Side-chain changes in a minibinder against copper-containing nitrite reductase

A helical cysteine stood out in the otherwise loop-rich binding site on this copper-containing nitrite reductase from Cytophagales. The binder, a 69-residue miniprotein, met the site with two helices.

Target sequence: MSKNSICLTLLILIFASCGQSKTSNENTLATIKDTKILQYAIEGKVLYENYCANCHQKDGTGLGKLIPPLNPSDYMLADIGRTARIIKHGQKGEIEVNGVKYDQVMPSNPRLTNMEIAQIMTYIYNIWGNKEGVIDANRVGDYLQEKSTAED

Starting binder sequence: GKEEAERAEALFFRTMKDLFEQGVDALRRELGGRFTPELEREFNAAFMQVTIKAYREFKAIQALEAALQ

This is the structural model for those sequences.
């Protein structure tokens, strides 16, 4: 018996049954009605897939205890400005997301502009049941100017 | 059991964090000023992809062991 193929296939089927929940689709890109939110979120989705999804996954669910989820994330929702700083500057140190501890380094993205960060944030903060509204480049600029212990 | 699996997972994360830090330190020593913040970011991103692959294999092995009792 090839344990590689058979056991892996069974485990994948279990994850497939539980993984693709339509509840994350309550607020999908296609359901956004506000034109300004949609304009930001369309580009934000492309940027998320290029810069974020290979770790956080396309559906934002993360990976076990290695990569924290964004969908849902009490940590992300508690402090929008912190999210902007983490996207730009990365994250070190232990954090707790939805009761689970994570302590892996998240790489910085120093070449993302304030507008690109705004587009990513408008995307992730207006899908997955979130309804933050537009996070524009001026808000991101303000968030990045704010001091925190993780960002000095 | 379950406690042993949790200990193994904690050891996995500690090991990967230590290896990352040792890799950064080694590159900093070897490259000096050529180890720019940009290059460190590229190493971090590459190391994270290796870590993700290793973690998936680790979890697959744990799941197999649980299924076989």
């Amino acid at each position: 018996m090839s344990k590689n193929s058979i056991c892996l296939t069974l485990l994948i089927l279990i994850f497939a049954s539980c993984g693709q929940s339509k509840t994350s689709n309550e607020n999908t890109l296609a359901t956004i009605k506000d034109t300004k939110i949609l304009q930001y979120a369309i580009e934000g989705k492309v940027l998320y897939e290029n810069y974020c999804a290979n770790c956080h996954q396309k559906d934002g669910t993360g990976l076990g205890k290695l990569i924290p989820p964004l969908n849902p994330s009490d940590y992300m929702l508690a402090d929008i400005g912190r999210t902007a700083r983490i996207i730009k500057h990365g994250q070190k140190g232990e954090i707790e997301v939805n009761g689970v501890k994570y302590d892996q380094v998240m790489p910085s993205n120093p070449r993302l502009t304030n507008m690109e960060i705004a587009q990513i944030m408008t995307y992730i903060y207006n899908i997955w049941g979130n309804k933050e509204g537009v996070i524009d480049a001026n808000r991101v600029g303000d968030y990045l100017q704010e001091k925190s212990t993780a960002e000095d | 059991g379950k406690e042993e699996a949790e200990r193994a997972e904690a050891l996995f994360f500690r090991t990967m964090k230590d290896l990352f830090e040792q890799g950064v330190d080694a590159l900093r020593r070897e490259l000096g000023g050529r180890f720019t913040p940009e290059l460190e970011r590229e190493f971090n991103a590459a190391f994270m992809q290796v870590t993700i692959k290793a973690y998936r294999e680790f979890k697959a092995i744990q799941a197999l062991e649980a299924a076989l009792q």

Nothing was measured in a lab: both the structures and the effects of mutations were computed. Each candidate was made from, and compared with, the current lead, which at first was the starting design. All mutations were in the binder.

R41K changed a helix 2 arginine that lay against target S108 and P110. Predicted affinity diminished versus the current lead. The candidate could not be placed reliably on the target. Lysine kept the positive charge, so charge alone was apparently not enough here.

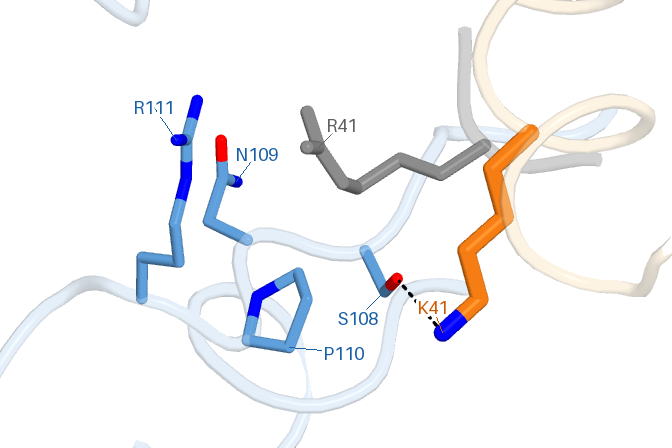
R41K with target S108, N109, P110 and R111, showing the old side chain in gray, the new one in orange and target residues in blue. Each close-up shows one of several predicted models, with close polar atoms joined by dashes; the text follows the consensus of the predictions, so the two can differ.

I52T replaced a helix 2 isoleucine nestled against target C55 and L63. The modelled effect on binding was negative. No dependable pose emerged, but threonine, smaller and more polar, probably covered this nonpolar patch poorly.

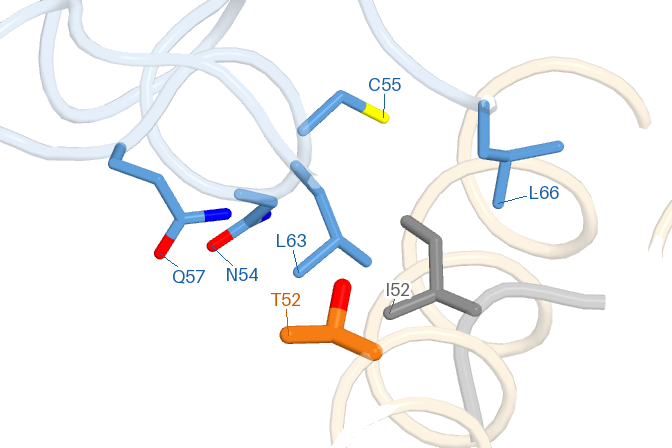
I52T near target C55, L63 and L66.

I52L put an isomer in place of the same isoleucine beside target C55 and L63. Incorporating it was expected to reduce affinity. The binder's position became uncertain. Since leucine is similarly hydrophobic, the branching of the side chain likely mattered too.

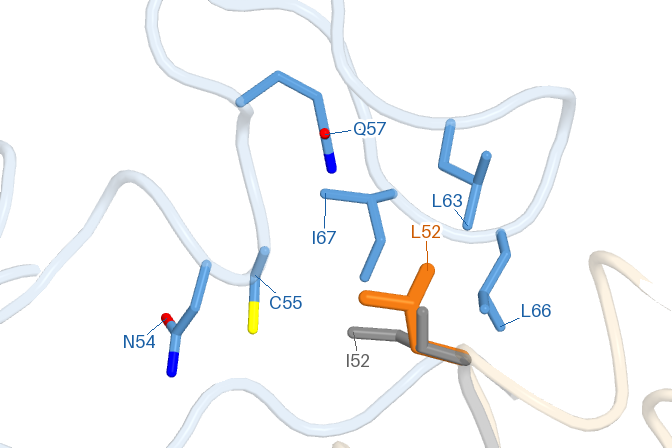
I52L laid onto the earlier pose, with target C55, L63, L66 and I67.

I52Y exchanged that isoleucine, on target C55 and L63, for an aromatic residue. The computation gave weaker binding. There was no trustworthy complex to inspect, though the ring may have been too bulky for the space.

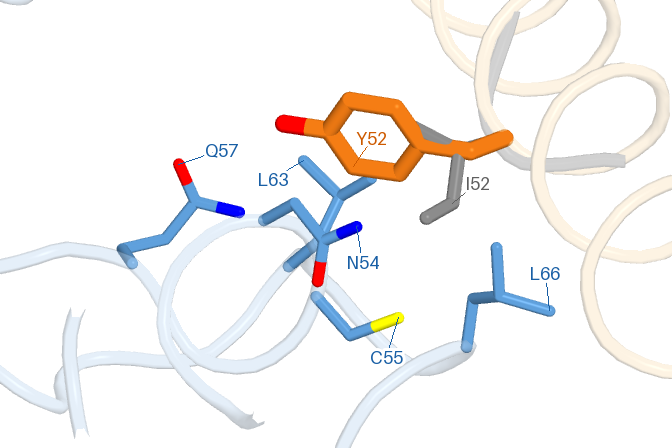
I52Y laid onto the earlier pose, with target C55, Q57 and L63.

R41M removed the charge of the arginine beside target S108 and P110. Predicted affinity fell below that of the current lead. The pose was unresolved. A long nonpolar chain seemed a poor partner for a loop offering a serine hydroxyl and polar backbone groups.

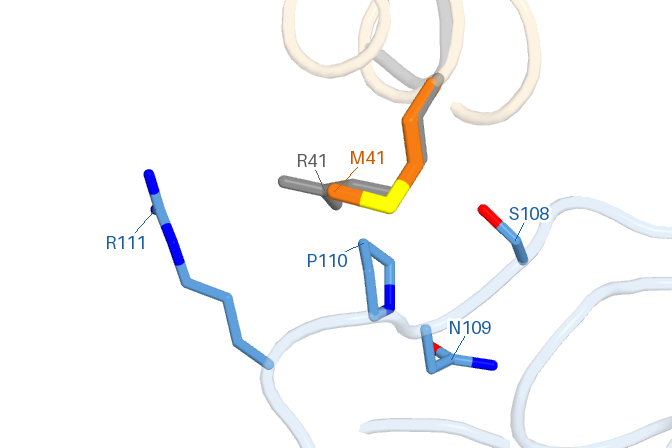
R41M laid onto the earlier pose, with target S108 to R111.

R56W replaced a helix 2 arginine that hydrogen-bonded to target Q57 and leaned on L63. Its computed effect on binding was negative. No reliable arrangement was found, perhaps because the rigid indole could not reproduce arginine's flexible polar reach.

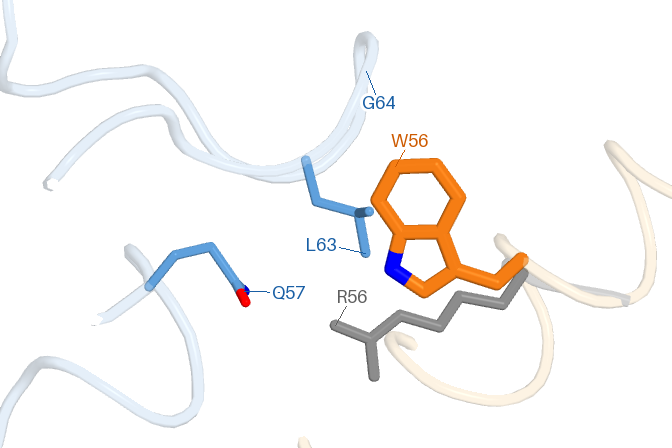
R56W laid onto the earlier pose, with target Q57, L63 and G64.

R41I placed a branched hydrophobe where arginine had met target S108 and P110. Incorporating it was predicted to reduce affinity. Placement was again doubtful. Like methionine, isoleucine offered the loop no polar group, which may have been the shared problem.

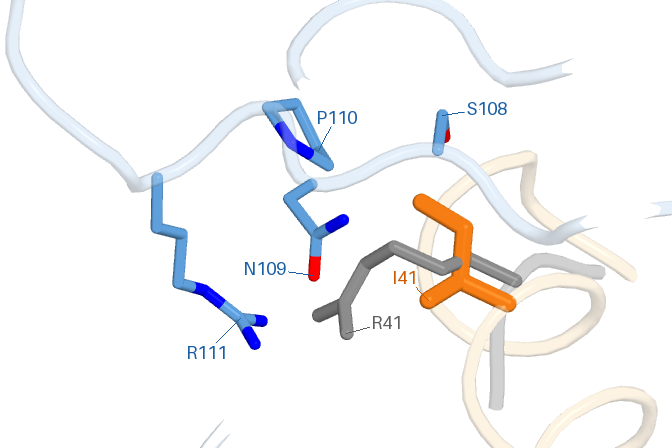
R41I near target S108 to R111.

Y55Q replaced a helix 2 tyrosine that covered target L63, G64 and L66 and hydrogen-bonded to the K65 backbone. Weaker binding was computed, and the starting design remained the current lead. The candidate had no convincing pose. Glutamine can form hydrogen bonds, but presumably could not replace the ring's broad packing surface.

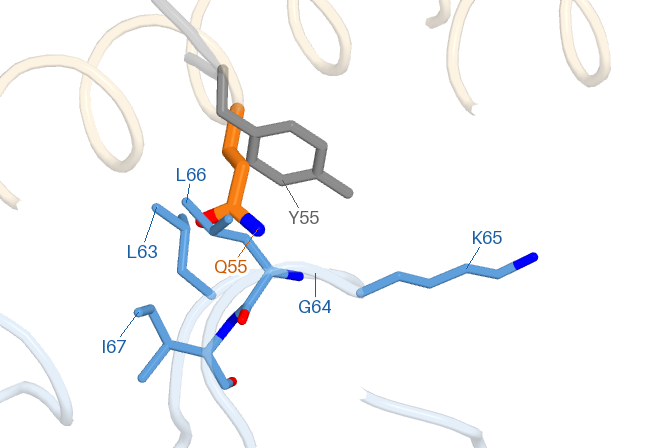
Y55Q laid onto the earlier pose, with target L63 to I67.

K17D reversed the charge of a helix 1 lysine that formed a salt bridge with target D103. Predicted affinity was about retained, and the mutation was not kept. The aspartate had no stable partner and the binder shifted. Binder M48 gained target Q104, while binder F20, R41 and N44 lost target V105, S108 and P107, respectively. The salt bridge appeared dispensable, although the shift complicated that reading.

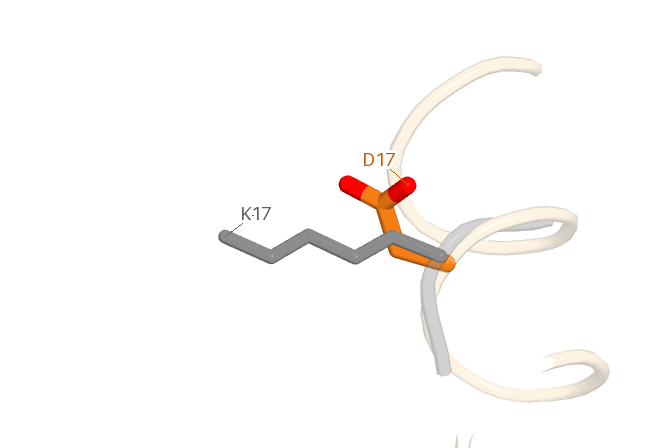
K17D, with the old binder laid onto the new pose and no target residue close enough to draw.

F20R replaced a helix 1 phenylalanine resting on target V105. The modelled effect on binding was strongly positive, and this candidate became the current lead. Arginine still lay against V105, while binder N44 lost target P107. Those contacts did not explain so large a gain. Possibly the position was partly exposed and suited a side chain with a nonpolar stem and a polar tip.

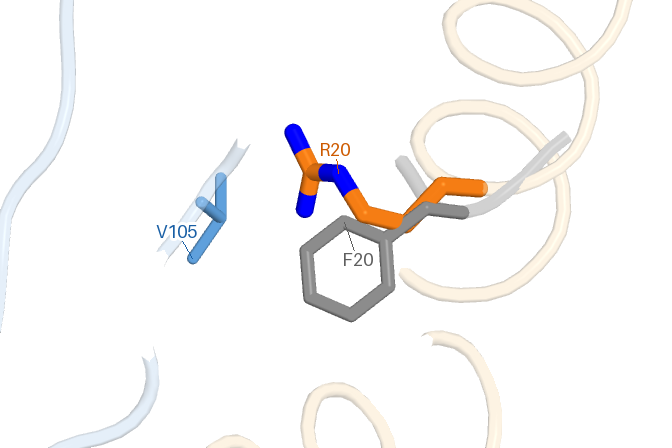
F20R beside target V105.

T51S removed a methyl group from a helix 2 threonine touching target L66. Incorporating it was expected to boost affinity, so it joined F20R in the current lead. Serine kept the L66 contact, and binder I52 now reached target I67. The smaller residue may have let its neighbour settle closer to the loop.

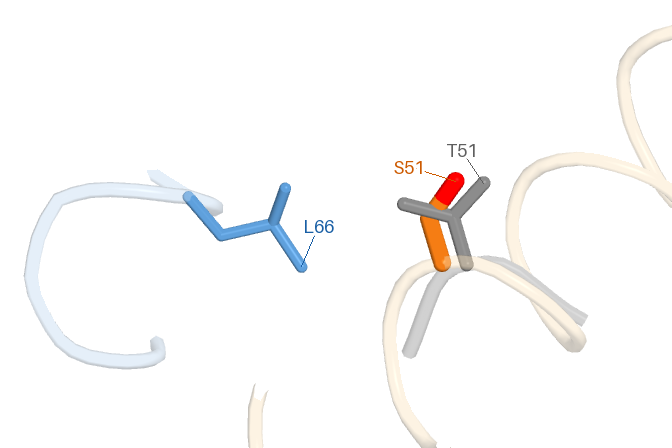
T51S beside target L66.

R41N substituted a short amide for the arginine against target S108 and P110. Tighter binding was computed, and the mutation was carried forward. Asparagine touched target P107 and S108 and hydrogen-bonded to both the backbone and side chain of S108. These bonds apparently outweighed a lost salt bridge between binder E38 and target R111. Lysine, methionine and isoleucine lacked this compact pairing of donor and acceptor, although they had been tried in the starting design.

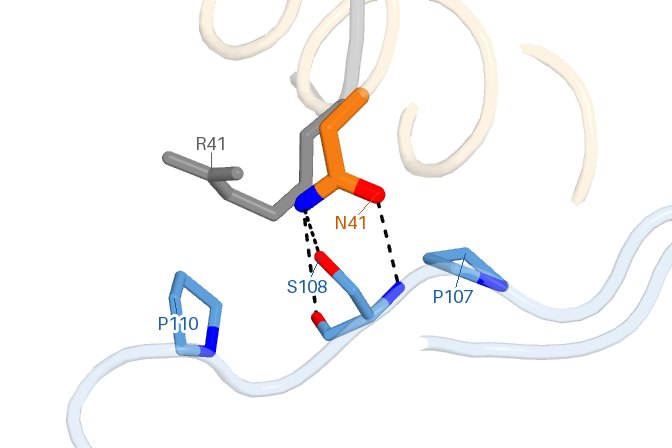
R41N near target P107, S108 and P110.

R20Y returned a ring to the position where arginine lay on target V105. Predicted affinity stayed near that of the current lead, which kept arginine. Tyrosine also met V105; binder N44 regained target P107, and binder I52 lost target I67. Tyrosine and arginine both have a polar tip that phenylalanine lacks, suggesting that polarity counted for more here than charge.

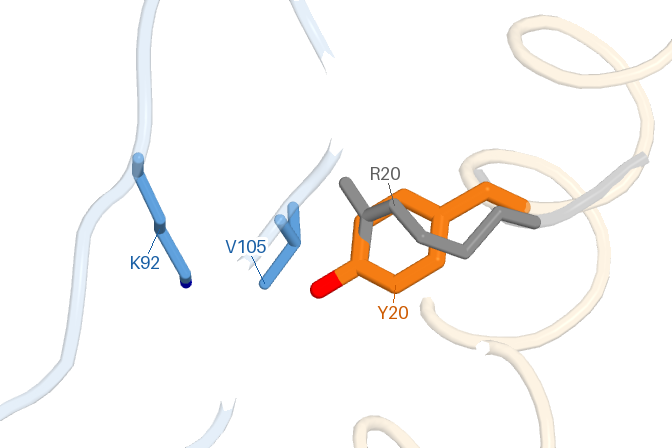
R20Y near target K92 and V105.

L31Q changed a helix 1 leucine with no lasting target contact. The computed effect on binding was neutral, and leucine stayed. Glutamine found no partner either, as might be expected away from the interface.

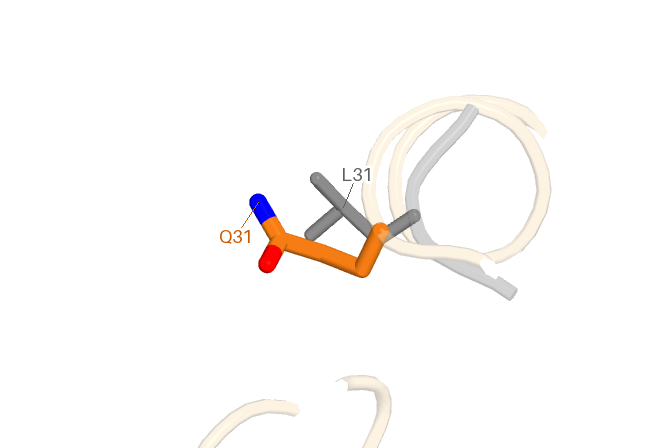
L31Q, with no target residue close enough to draw.

F13L trimmed a helix 1 phenylalanine lying against target K65 and L66. Incorporating it was predicted to boost affinity, and it entered the current lead. Leucine kept both contacts, and its backbone hydrogen-bonded to target Q104. Binder K17 gained packing against target D103, and binder R56 recovered a hydrogen bond to target Q57 that had lapsed since the start. Binder E9 lost a salt bridge to target K65, and binder N41 lost touch with target P107. The smaller side chain probably allowed a better fit across both helices.

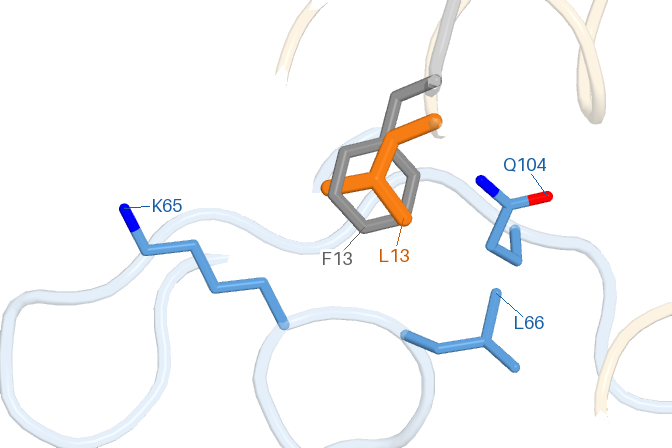
F13L near target K65, L66 and Q104.

A45Q lengthened a helix 2 alanine sitting on target P107. Binding was computed to be essentially unaltered, so alanine stayed. Glutamine kept P107 and hydrogen-bonded to the target S108 backbone, while binder N44 also reached P107. The cost of ordering a flexible side chain may have cancelled these additions.

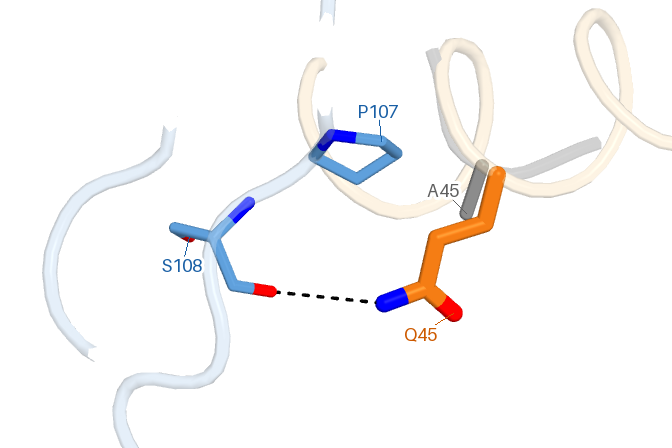
A45Q near target P107 and S108.

N44D made an acid of a helix 2 asparagine touching target V105. Predicted affinity was roughly retained, and the current lead stood. Aspartate contacted V105 and P107, but binder R20 now lay near the similarly charged target K92. That repulsion may have offset the extra packing.

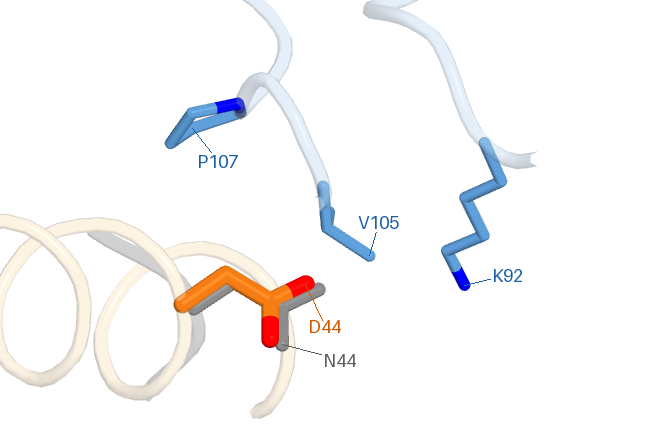
N44D near target K92, V105 and P107.

R56W was tried again in the current lead, where arginine bonded to target Q57 and rested on L63. The modelled effect on binding was negative, and arginine stayed. Tryptophan kept L63 but lost the Q57 hydrogen bond, supporting the inference that this position needed polar reach as well as packing.

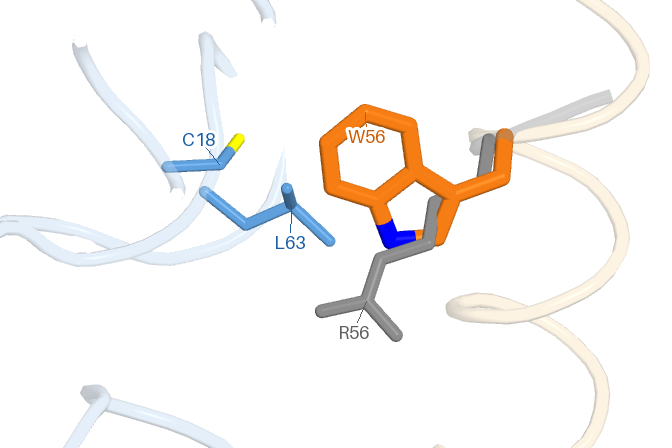
R56W, with the old binder laid onto the new pose, near target C18 and L63.

M16R replaced a helix 1 methionine that only grazed target Q104. Incorporating it was not expected to alter affinity appreciably, and it was not kept. Arginine likewise just brushed Q104, so the position was probably too peripheral to matter much.

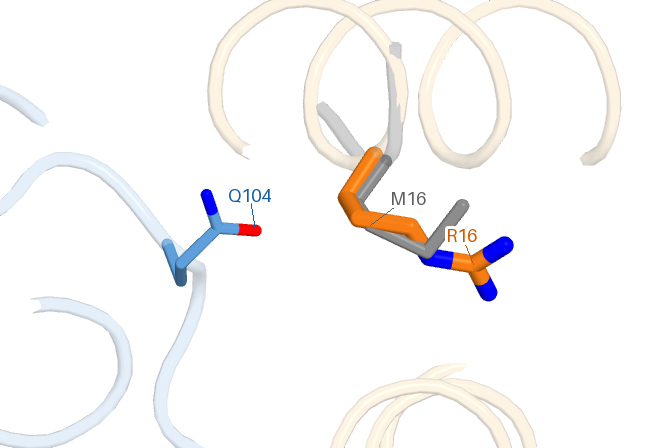
M16R beside target Q104.

The best design combined F13L, F20R, R41N and T51S. Its predicted binding was far better than that of the start, and its interface was modelled with confidence.

Final binder sequence: GKEEAERAEALFLRTMKDLREQGVDALRRELGGRFTPELENEFNAAFMQVSIKAYREFKAIQALEAALQ

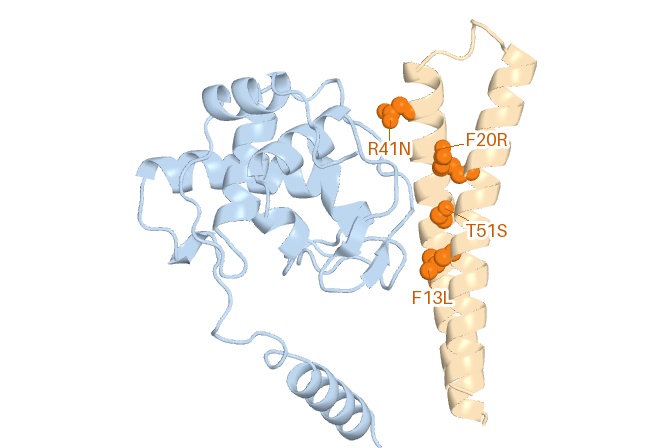
The final complex, with the target in pale blue, the binder in pale orange and side chains that differ from the start as orange spheres.

The predictions favored a closely fitted core on binder helix 2: isoleucine at 52 against target C55, L63 and I67, tyrosine at 55 across the target loop from L63 to L66, and arginine at 56 reaching target Q57. Around target L66 they preferred smaller binder residues, serine at 51 and leucine at 13. Binder position 41 did best as a short amide bonding to target S108, and position 20 as a polar-tipped residue, arginine or tyrosine, over target V105. Binder E40 and Q49 also paired with target K92 and N54, respectively, but were never varied.

The predictions argued against threonine, leucine or tyrosine at binder position 52, glutamine at 55, tryptophan at 56, and lysine or the nonpolar residues tried at 41. The mutations at 16, 17, 31, 44 and 45 made little computed difference, even where they added a contact.